How can an antibody hold a surface crowded with positive charge, yet broken up by greasy patches and a few acidic side chains? That is the problem posed by this site on a helix-turn-helix domain-containing protein from Eubacteriales. Lysines and arginines invite acidic partners, the nonpolar patches want to be covered by side chains of matching shape, and the target's own glutamates repel acids placed too close. The binder is an antibody Fv, with one heavy and one light chain. Every structure and outcome described here is computed by a prediction model, not measured, and real binding may differ.

Target: MQNKTEIMAQIVALLSQLIDNGAEPPKAMPPEHSAEPVEMLTIKECSEAVSGLSEHTVRQLVAQKKIPYIRTGQGKRGKILISKSALLDYMKGAA

Starting binder, heavy then light chain: VH: QVQLKESGPGLVAPSQSLSITCTVSGFSLTDYNVHWVRQPPGKGLEWLGVIESKGDTYYNSALMSRLSINRDNSKSQVFLKLNSLQTDDTAIYYCARLDFDGEEADNYWGQGTLVTVSA VL: DIQMTQSPASLSASVGETVTITCRASENVIDFLAWYQHKQGKSPQLLVYNADDLAEGVPSRFSGSGSGTQFSLKINSLQPEDFGSYYCQHNIYSPWTFGGGTKLEIK

In silico complex, binder last:
Amino acid sequence: MQNKTEIMAQIVALLSQLIDNGAEPPKAMPPEHSAEPVEMLTIKECSEAVSGLSEHTVRQLVAQKKIPYIRTGQGKRGKILISKSALLDYMKGAA
Amino acid sequence: QVQLKESGPGLVAPSQSLSITCTVSGFSLTDYNVHWVRQPPGKGLEWLGVIESKGDTYYNSALMSRLSINRDNSKSQVFLKLNSLQTDDTAIYYCARLDFDGEEADNYWGQGTLVTVSA
Amino acid sequence: DIQMTQSPASLSASVGETVTITCRASENVIDFLAWYQHKQGKSPQLLVYNADDLAEGVPSRFSGSGSGTQFSLKINSLQPEDFGSYYCQHNIYSPWTFGGGTKLEIK
């Protein structure tokens, strides 16, 4: 009867063969979805992009973490930018 | 260049209505939000409300049954109305253009106007 | 509505000292917080916005810090012109409530 160490080595070897033979190569990266420019909007621009949406409501969505945002830059000026596609996806789901 | 100036009645009796006009210059009311703030004597700053560039209005919850904000874009004027005045509505009233979401902070204030509510 | 609790309500300090004023929000305001100086007979003056961005023309001895619900205004090396009242205000959404204020007095 083989000892536990030899048995584990055989199991690892067999699993390595299975992974090598059956594994799809890892994608180097997903297809570049960034081929479309990401349109980023200010809070005011969000309210302009959706009929009936106020700046107040956009601010509530940001505060409630219902839509993601980024803040650009460090120093004297940082502005809140929101992905237009994320805003529109939220608005579709909320309707 | 950007300026805001409040004009109000000075002295008003209790139970009457207060009307204050904020006249702006150097910008269009359709491009910027205008806020109202007051300070009662010996007390802190109190935010009253805002009219957003698209015309939506939001108010201090404690005052919203008595308070309205309107504007005339062609005259570059924003109006504050406060009904059913009480003596504790005595304050310096300010209008301001405040915006912290852009590339620069907007913080333009009027000089303020004192309104005294007294019998 | 979001309540802003500011402390201390009053503070005495000497020229050259460093002071810190704090502000706590009842809900997360992220970094949507401004600090103002208000001297009697003057309009409020913006010092800091976005929690830690110094407004144009404000001396570098002023600095803001914090995020979420806890914020501070620090004034290094107090000057005679720094005595007056200070207010925090959140601006995440309306109503843009102010803190109760801190009166900074000489001595």

Residues are numbered sequentially along each chain as shown, not by an antibody numbering scheme. On the target, Lys44, Arg59, Arg71, Lys76, Arg77 and Lys79 supply positive charge, Glu48 and Glu55 negative charge, and Ile43, Val62, Ala63 and Ile80 nonpolar surface. Each round mutates the best design so far, and its mutations are kept only if the result scores above it.

What happens when CDR-L2 of the light chain takes on two acids, Leu54→Asp and Ala55→Glu? The pair comes out ahead in the prediction and becomes the best design so far. Neither position makes a steady target contact before or after. Nearby, light Asp53 loses its packing on Lys76, while heavy Asp56 gains packing on Ser54. The contacts don't really explain the gain; extra negative charge facing a basic surface may help from a distance, and the two mutations can't be separated.

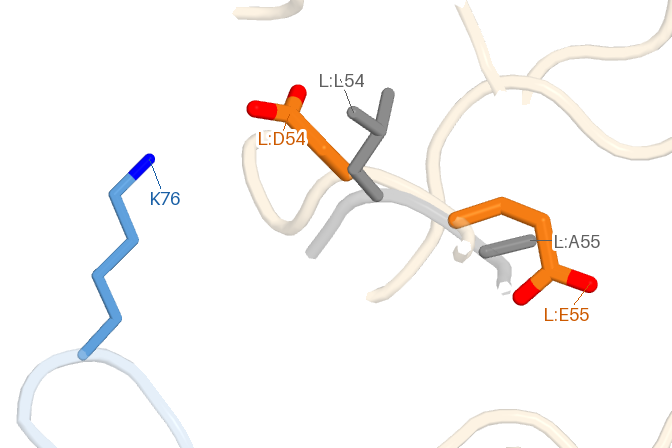
Light Leu54→Asp and Ala55→Glu near target Lys76, with the old side chains in gray, the new ones in orange and the target in blue. Dashes in these pictures mark polar contacts in a single prediction; the text counts only contacts that most of the models share.

In CDR-H2, what does heavy Tyr58→Asp do, trading a large aromatic ring for a short acid? Predicted affinity decreases, so the mutation is dropped. Tyr58 hydrogen-bonds to Ser54 and packs against His56; Asp58 keeps only the packing. The smaller side chain probably can't do both jobs. Light Asn50 also loses a hydrogen bond to Arg71, though light Asp53 regains its packing on Lys76.

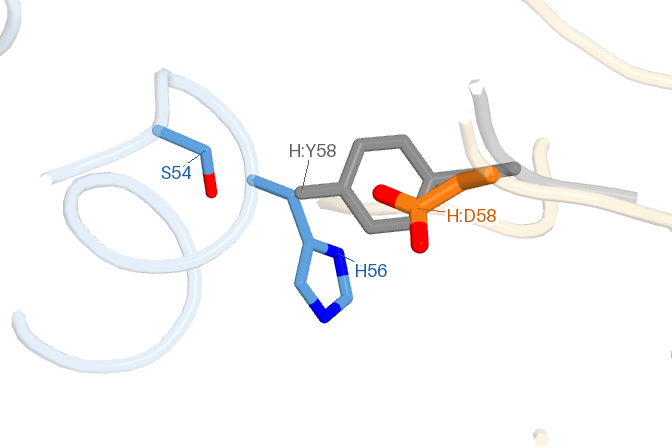
Heavy Tyr58→Asp beside target Ser54 and His56.

What if that same tyrosine becomes the longer acid, heavy Tyr58→Glu, together with light Asp31→Gly in CDR-L1 and light Ile92→Asp in CDR-L3? This triple mutant is predicted to bind far more weakly and is set aside. The model gives no reliable placement for it, so only the old contacts can be read: Tyr58 on Ser54 and His56, Asp31 in a salt bridge with Arg71, and Ile92 against Ala63. Gly31 has no charge to offer Arg71, and Asp92 puts charge beside a nonpolar alanine; either could hurt, but the blame can't be divided.

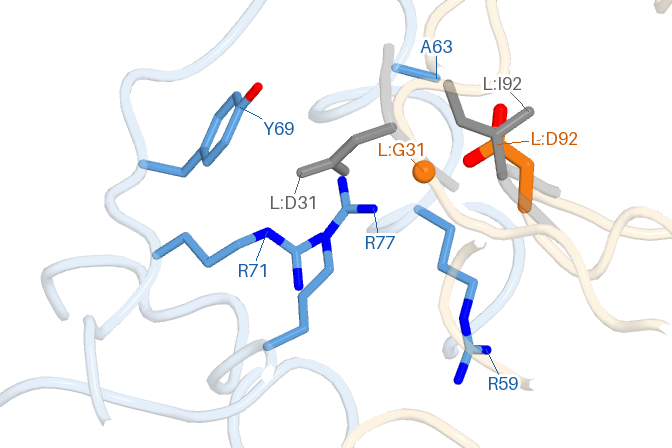
Light Ile92→Asp and Asp31→Gly, with target Arg59, Ala63, Tyr69, Arg71 and Arg77.

Can CDR-H3 do without one of its charges, in heavy Asp101→Asn, while CDR-L3 takes on a bulky ring, in light Ser94→Phe? The pair scores far below the best design so far, which stands. Asp101 forms a salt bridge with Arg59, packs on Ile43 and Ile80, and shares a backbone-to-backbone hydrogen bond with Ile80. Ser94 only grazes His56. The mutant's pose can't be trusted, but neutral Asn can't form that salt bridge, which is a likely part of the loss.

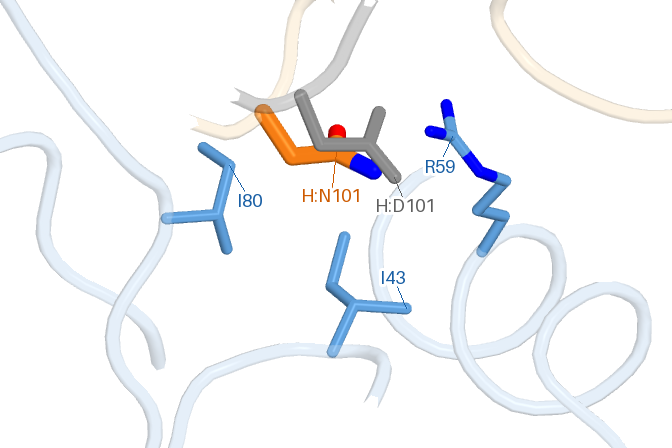
Heavy Asp101→Asn among target Ile43, Arg59 and Ile80.

Does light Asp53→Gln, which swaps a charge in CDR-L2 for a longer neutral side chain, change much? The prediction barely moves, and the mutation is not carried forward. Asp53 touches Lys76 and Arg77 only lightly, whereas Gln53 packs against both, and light Asp31 gains packing on Lys76. Extra reach may simply offset the missing charge.

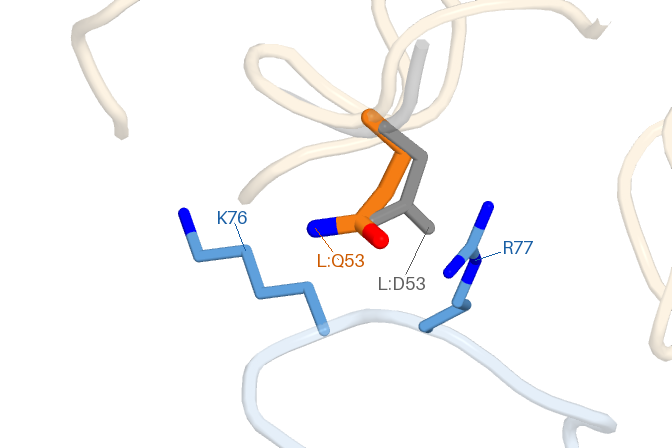
Light Asp53→Gln near target Lys76 and Arg77.

How does CDR-H3 respond to three mutations at once: heavy Phe100→Trp, Asp101→Glu and Glu103→Tyr? It comes out far behind in the prediction, and none of them is kept. Glu101 still packs on Ile43 but loses the Arg59 salt bridge and its contacts with Ile80. Tyr103 packs on Lys79, which Glu103 had only brushed, and Trp100 finds no steady partner. Light Tyr93 also lets go of His56 and Arg59, and heavy Asp56 of Ser54. Since Glu carries the same charge as Asp, its extra length may be what spoils the fit at 101, though the other two mutations cloud the picture.

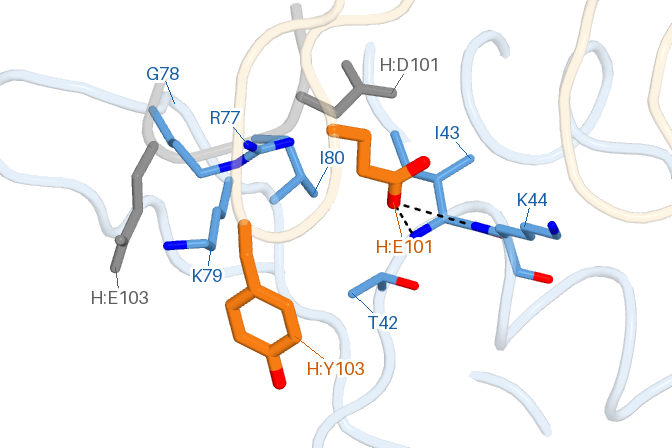
Heavy Asp101→Glu and Glu103→Tyr, with target Thr42, Ile43, Lys44, Arg77, Gly78, Lys79 and Ile80.

What follows from heavy Lys54→His in CDR-H2, light Asp31→Ala in CDR-L1 and light Ser94→Thr in CDR-L3? The combination is predicted to bind much more weakly, and the best design so far is unchanged. In that design Lys54 packs on Ser47 and hydrogen-bonds to its backbone, Asp31 pairs with Arg71, and Ser94 makes only slight contact with His56. No dependable pose shows what replaces them. Losing the charge at 31 is one plausible cause among three.

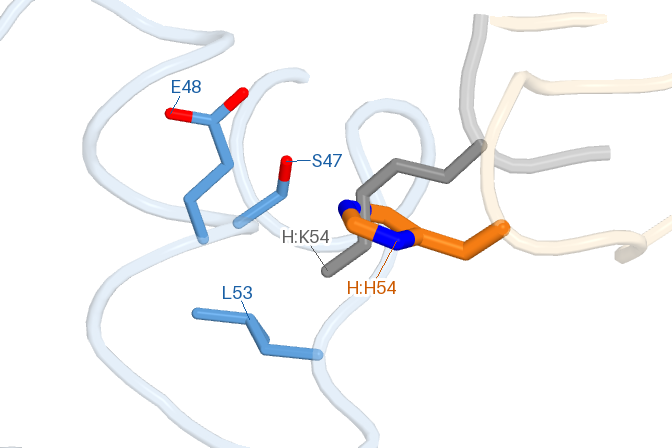
Heavy Lys54→His near target Ser47, Glu48 and Leu53.

Is light Ile92→Leu, a swap of one greasy side chain for another of equal size in CDR-L3, enough to matter? It is: predicted affinity increases, and Leu92 joins the best design so far. Packing on Ala63 is kept, and the residue's backbone now hydrogen-bonds to Arg59. Elsewhere, heavy Asn33 gains a hydrogen bond to Lys44, light Tyr49 one to Arg77, and light Asp53 one to the backbone of Arg77. The different branching of leucine may let the loop settle more closely.

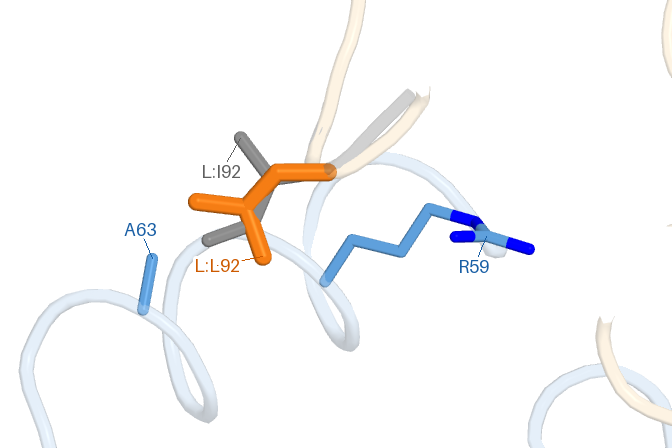
Light Ile92→Leu beside target Arg59 and Ala63.

What do light Asp52→Gly in CDR-L2 and light Ser94→Asp in CDR-L3 do together? They score far below the best design so far and are dropped. Yet Asp94 gains both packing and a hydrogen bond on His56, where Ser94 had little grip. Position 52 has no steady contact either way. Against that gain, light Tyr93 loses its packing on His56, heavy Asp56 its packing on Ser54, and heavy Asn33 its bond to Lys44. A local gain may have come at the neighbors' expense, but the contacts don't account for so large a drop.

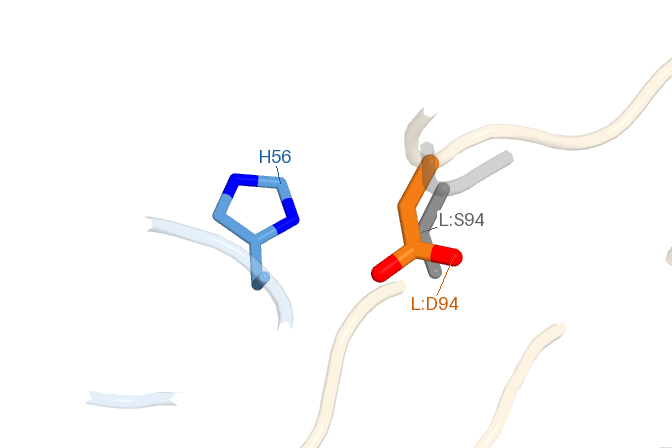
Light Ser94→Asp beside target His56.

Suppose each chain gains an acid in its third loop, heavy Gly102→Glu and light Asn91→Asp. Does the added charge pay? Overall the prediction is about level, so the pair is not adopted. Glu102 forms a salt bridge with Lys79, and Asp91 forms one with Arg59 while keeping the backbone hydrogen bond that Asn91 already made there. Heavy Asn33, however, loses its bond to Lys44, which may cancel part of the benefit.

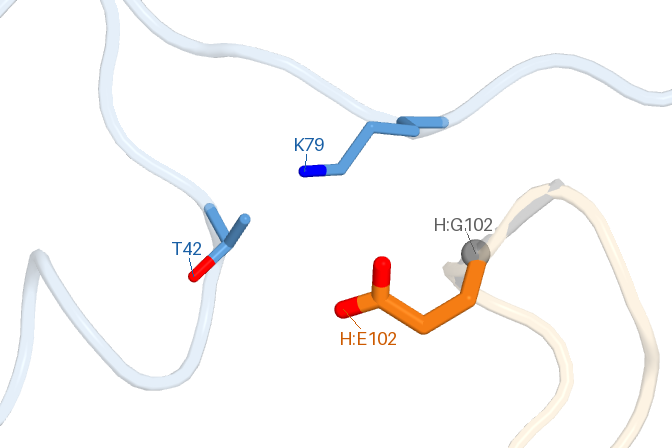
Heavy Gly102→Glu near target Thr42 and Lys79.

And light Tyr93→Lys, a positive chain in place of an aromatic ring in CDR-L3? It is predicted to bind far more weakly, and Tyr93 stays. The tyrosine packs across His56, Arg59, Gln60 and Ala63; the lysine keeps only Gln60. Hydrogen bonds from light Tyr49, Asp54 and Leu92 vanish too. Lysine lacks the broad ring, and its charge likely sits badly beside Arg59.

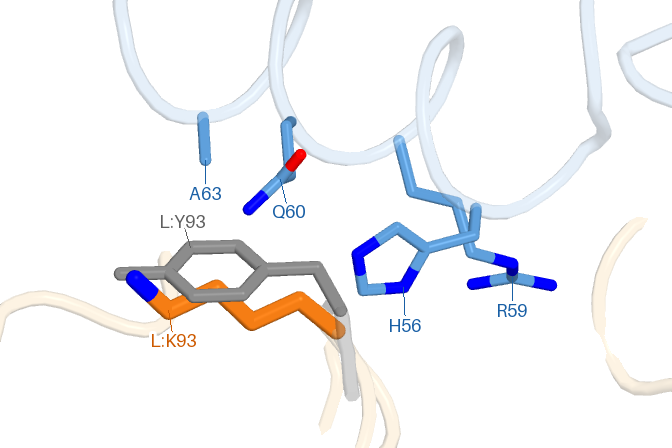
Light Tyr93→Lys among target His56, Arg59, Gln60 and Ala63.

How much can a slightly smaller side chain cost in CDR-L1, where light Ile30→Val keeps the nonpolar character? The mutant falls behind in the prediction and is not kept. Ile30 packs on Tyr69, while Val30 scarcely reaches it, and light Tyr93 loses its packing on His56. The shorter side chain probably leaves the aromatic ring less well covered.

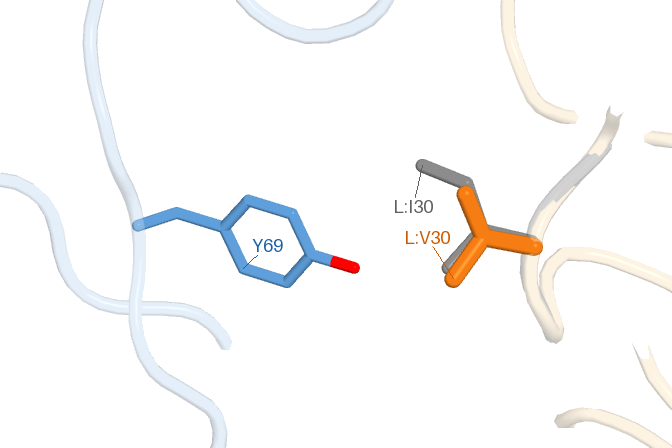
Light Ile30→Val near target Tyr69.

What becomes of the interface with heavy Asp101→Gly in CDR-H3, light Asp31→Tyr in CDR-L1 and light Tyr49→Gln in the framework? Predicted affinity decreases sharply, leaving the best design so far in place. Gly101 gives up the Arg59 salt bridge and the Ile80 contacts, along with an awkward closeness to acidic Glu55. Tyr31 packs on Arg71 and Ile80 but no longer pairs its charge with Arg71, and Gln49 drops the hydrogen bond to Arg77. A new salt bridge from light Glu55 to Arg77 doesn't make up for this. Lost charge pairing is a reasonable suspect, with no way to apportion it.

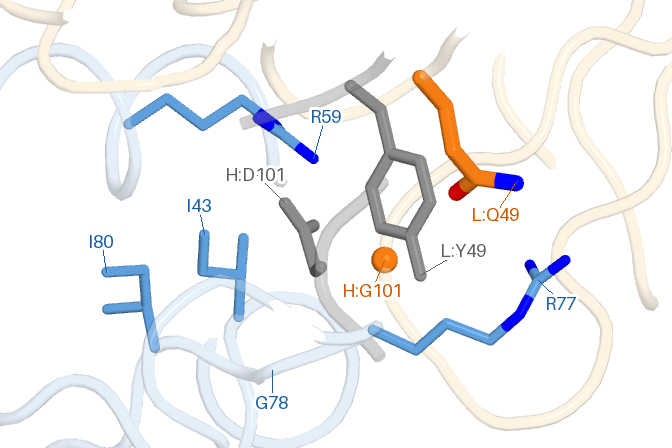
Heavy Asp101→Gly and light Tyr49→Gln, with target Ile43, Arg59, Arg77, Gly78 and Ile80.

Now take the two acids tried earlier, heavy Gly102→Glu and light Asn91→Asp, and add light Phe32→Trp in CDR-L1. What does the larger ring do? This trio scores above the best design so far and replaces it. The acids again form salt bridges with Lys79 and Arg59. Phe32 packs on Tyr69 and Ile80; Trp32 adds Ile43, Arg59 and Val62, plus a hydrogen bond to Tyr69. Hydrogen bonds to Lys44 from heavy Asn33 and Ser53 are lost. Because the acids alone gave no clear change from the same parent, the tryptophan appears to make the difference, at least in their company, probably by covering more nonpolar surface.

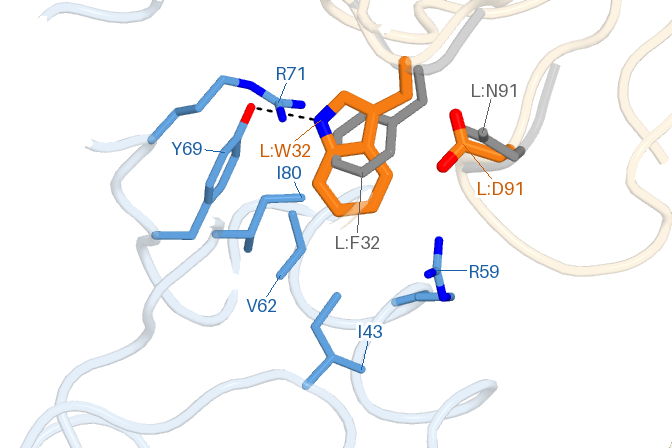
Light Phe32→Trp and Asn91→Asp, with target Ile43, Arg59, Val62, Tyr69, Arg71 and Ile80.

What do heavy Asp101→Phe and Glu103→Gln in CDR-H3 do alongside light Leu92→Arg in CDR-L3? The design drops far behind in the prediction, and all three are discarded. They replace an acid that pairs with Arg59, an acid that packs on Lys79, and a leucine that packs on Ala63. The mutant has no trustworthy pose, but each swap removes negative charge or adds positive charge near a basic surface, which plausibly works against binding.

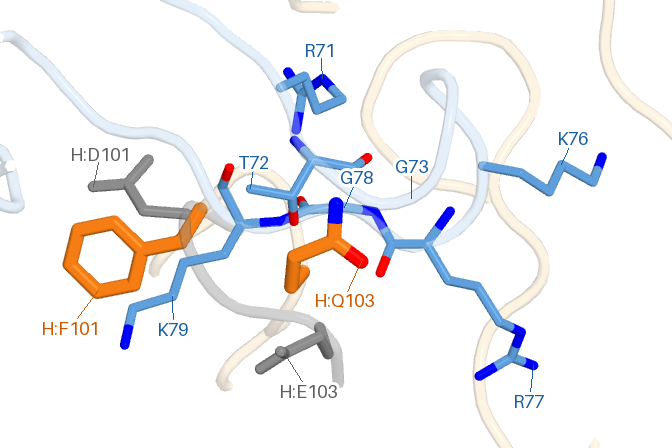
Heavy Asp101→Phe and Glu103→Gln, laid onto the earlier design's pose, near target Arg71, Thr72, Gly73, Lys76, Arg77, Gly78 and Lys79.

Can an aromatic ring stand in for an acid in CDR-H3, as in heavy Glu104→Tyr? Here the model predicts weaker binding, and Glu104 is retained. It forms a salt bridge with Arg77; Tyr104 finds no steady contact. Heavy Glu103 also loses its packing on Lys79, and light Asp53 its salt bridge with Lys76. A neutral ring can't replace the charge pairing with arginine.

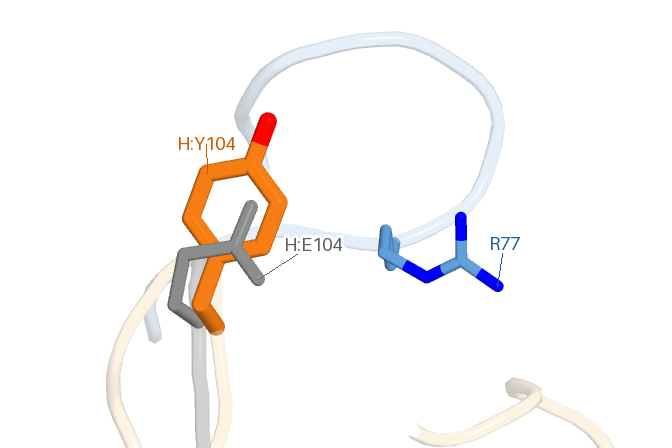
Heavy Glu104→Tyr near target Arg77.

Back in CDR-H2, is bulk without polarity sufficient, as in heavy Tyr58→Leu? The mutant scores below the best design so far, so Tyr58 remains. Leu58 still packs on His56, but the hydrogen bond to Ser54 is gone, as a purely nonpolar side chain would suggest. Light Tyr49 and Asp52 also lose hydrogen bonds, to Arg77 and Lys76.

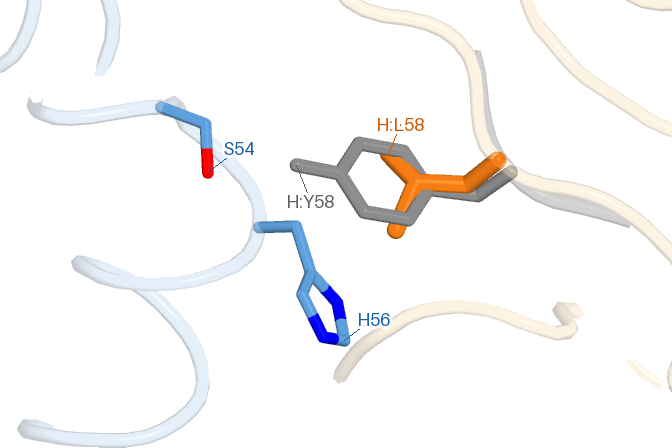
Heavy Tyr58→Leu beside target Ser54 and His56.

Finally, what if light Tyr49→Asn shortens a framework side chain while light Ser94→Thr adds a methyl group in CDR-L3? The pair is predicted to bind far more weakly and is rejected. Asn49 loses the hydrogen bond to Arg77, probably because it is too short. Thr94 gains one to His56, yet heavy Glu102 loses packing on Lys79, and light Trp32 loses packing on Arg59. The visible changes seem modest for so large a fall.

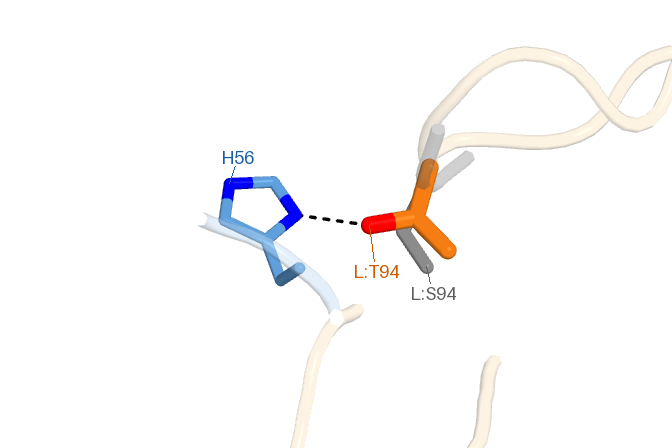
Light Ser94→Thr beside target His56.

The overall best is therefore the design that gained light Trp32 together with heavy Glu102 and light Asp91, on top of light Asp54, Glu55 and Leu92. It is predicted to bind far more tightly than the starting binder.

Final binder, heavy then light chain: VH: QVQLKESGPGLVAPSQSLSITCTVSGFSLTDYNVHWVRQPPGKGLEWLGVIESKGDTYYNSALMSRLSINRDNSKSQVFLKLNSLQTDDTAIYYCARLDFDEEEADNYWGQGTLVTVSA VL: DIQMTQSPASLSASVGETVTITCRASENVIDWLAWYQHKQGKSPQLLVYNADDDEEGVPSRFSGSGSGTQFSLKINSLQPEDFGSYYCQHDLYSPWTFGGGTKLEIK

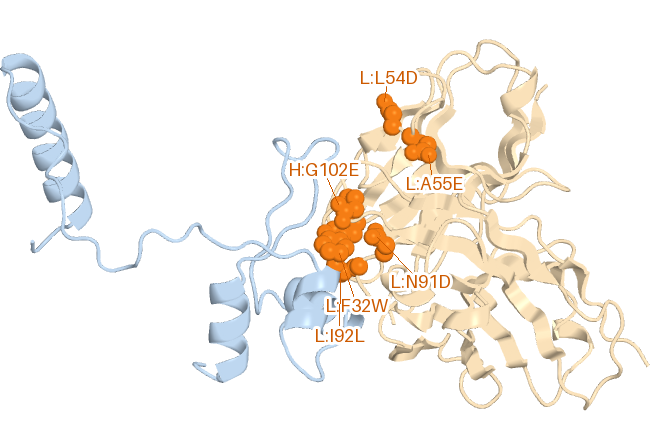
The whole final complex, with the target in pale blue, the binder in pale orange and the side chains that differ from the start as orange spheres.

What does this target want from a binder? The predictions favor acids aimed at its lysines and arginines: heavy Asp101 and light Asp91 at Arg59, light Asp31 at Arg71, heavy Glu104 at Arg77, and heavy Glu102 at Lys79. Only Glu104 was tested alone; every replacement of Asp101 or Asp31 fell far behind, but always in company. Charge is not a universal answer, since light Asp53→Gln was nearly neutral and the acids at heavy 102 and light 91 gave no clear gain by themselves.

Between the charges, the predictions favor well-fitted nonpolar and aromatic side chains. Light Trp32 covers the patch around Ile43, Val62 and Ile80, light Ile30 covers Tyr69, and light Leu92 rests on Ala63. Light Tyr93 needs its broad ring, and heavy Tyr58 seems to need both bulk and a hydrogen bond to Ser54, since Asp and Leu each kept the packing and still fell behind. Light Tyr49 reaches Arg77, and heavy Lys54 holds the backbone of Ser47, though both were changed only alongside other mutations.

The patterns to avoid are positive charge at light 93, trimming light Ile30, and removing the acid at heavy 104. Charge at light 92 and any change at light Ser94 also look risky, but with less certainty, because those mutations never came alone. Ser94 carries one more caution: a new contact with His56 did not rescue either design that gained it, so one added bond is no guarantee of a better predicted interface.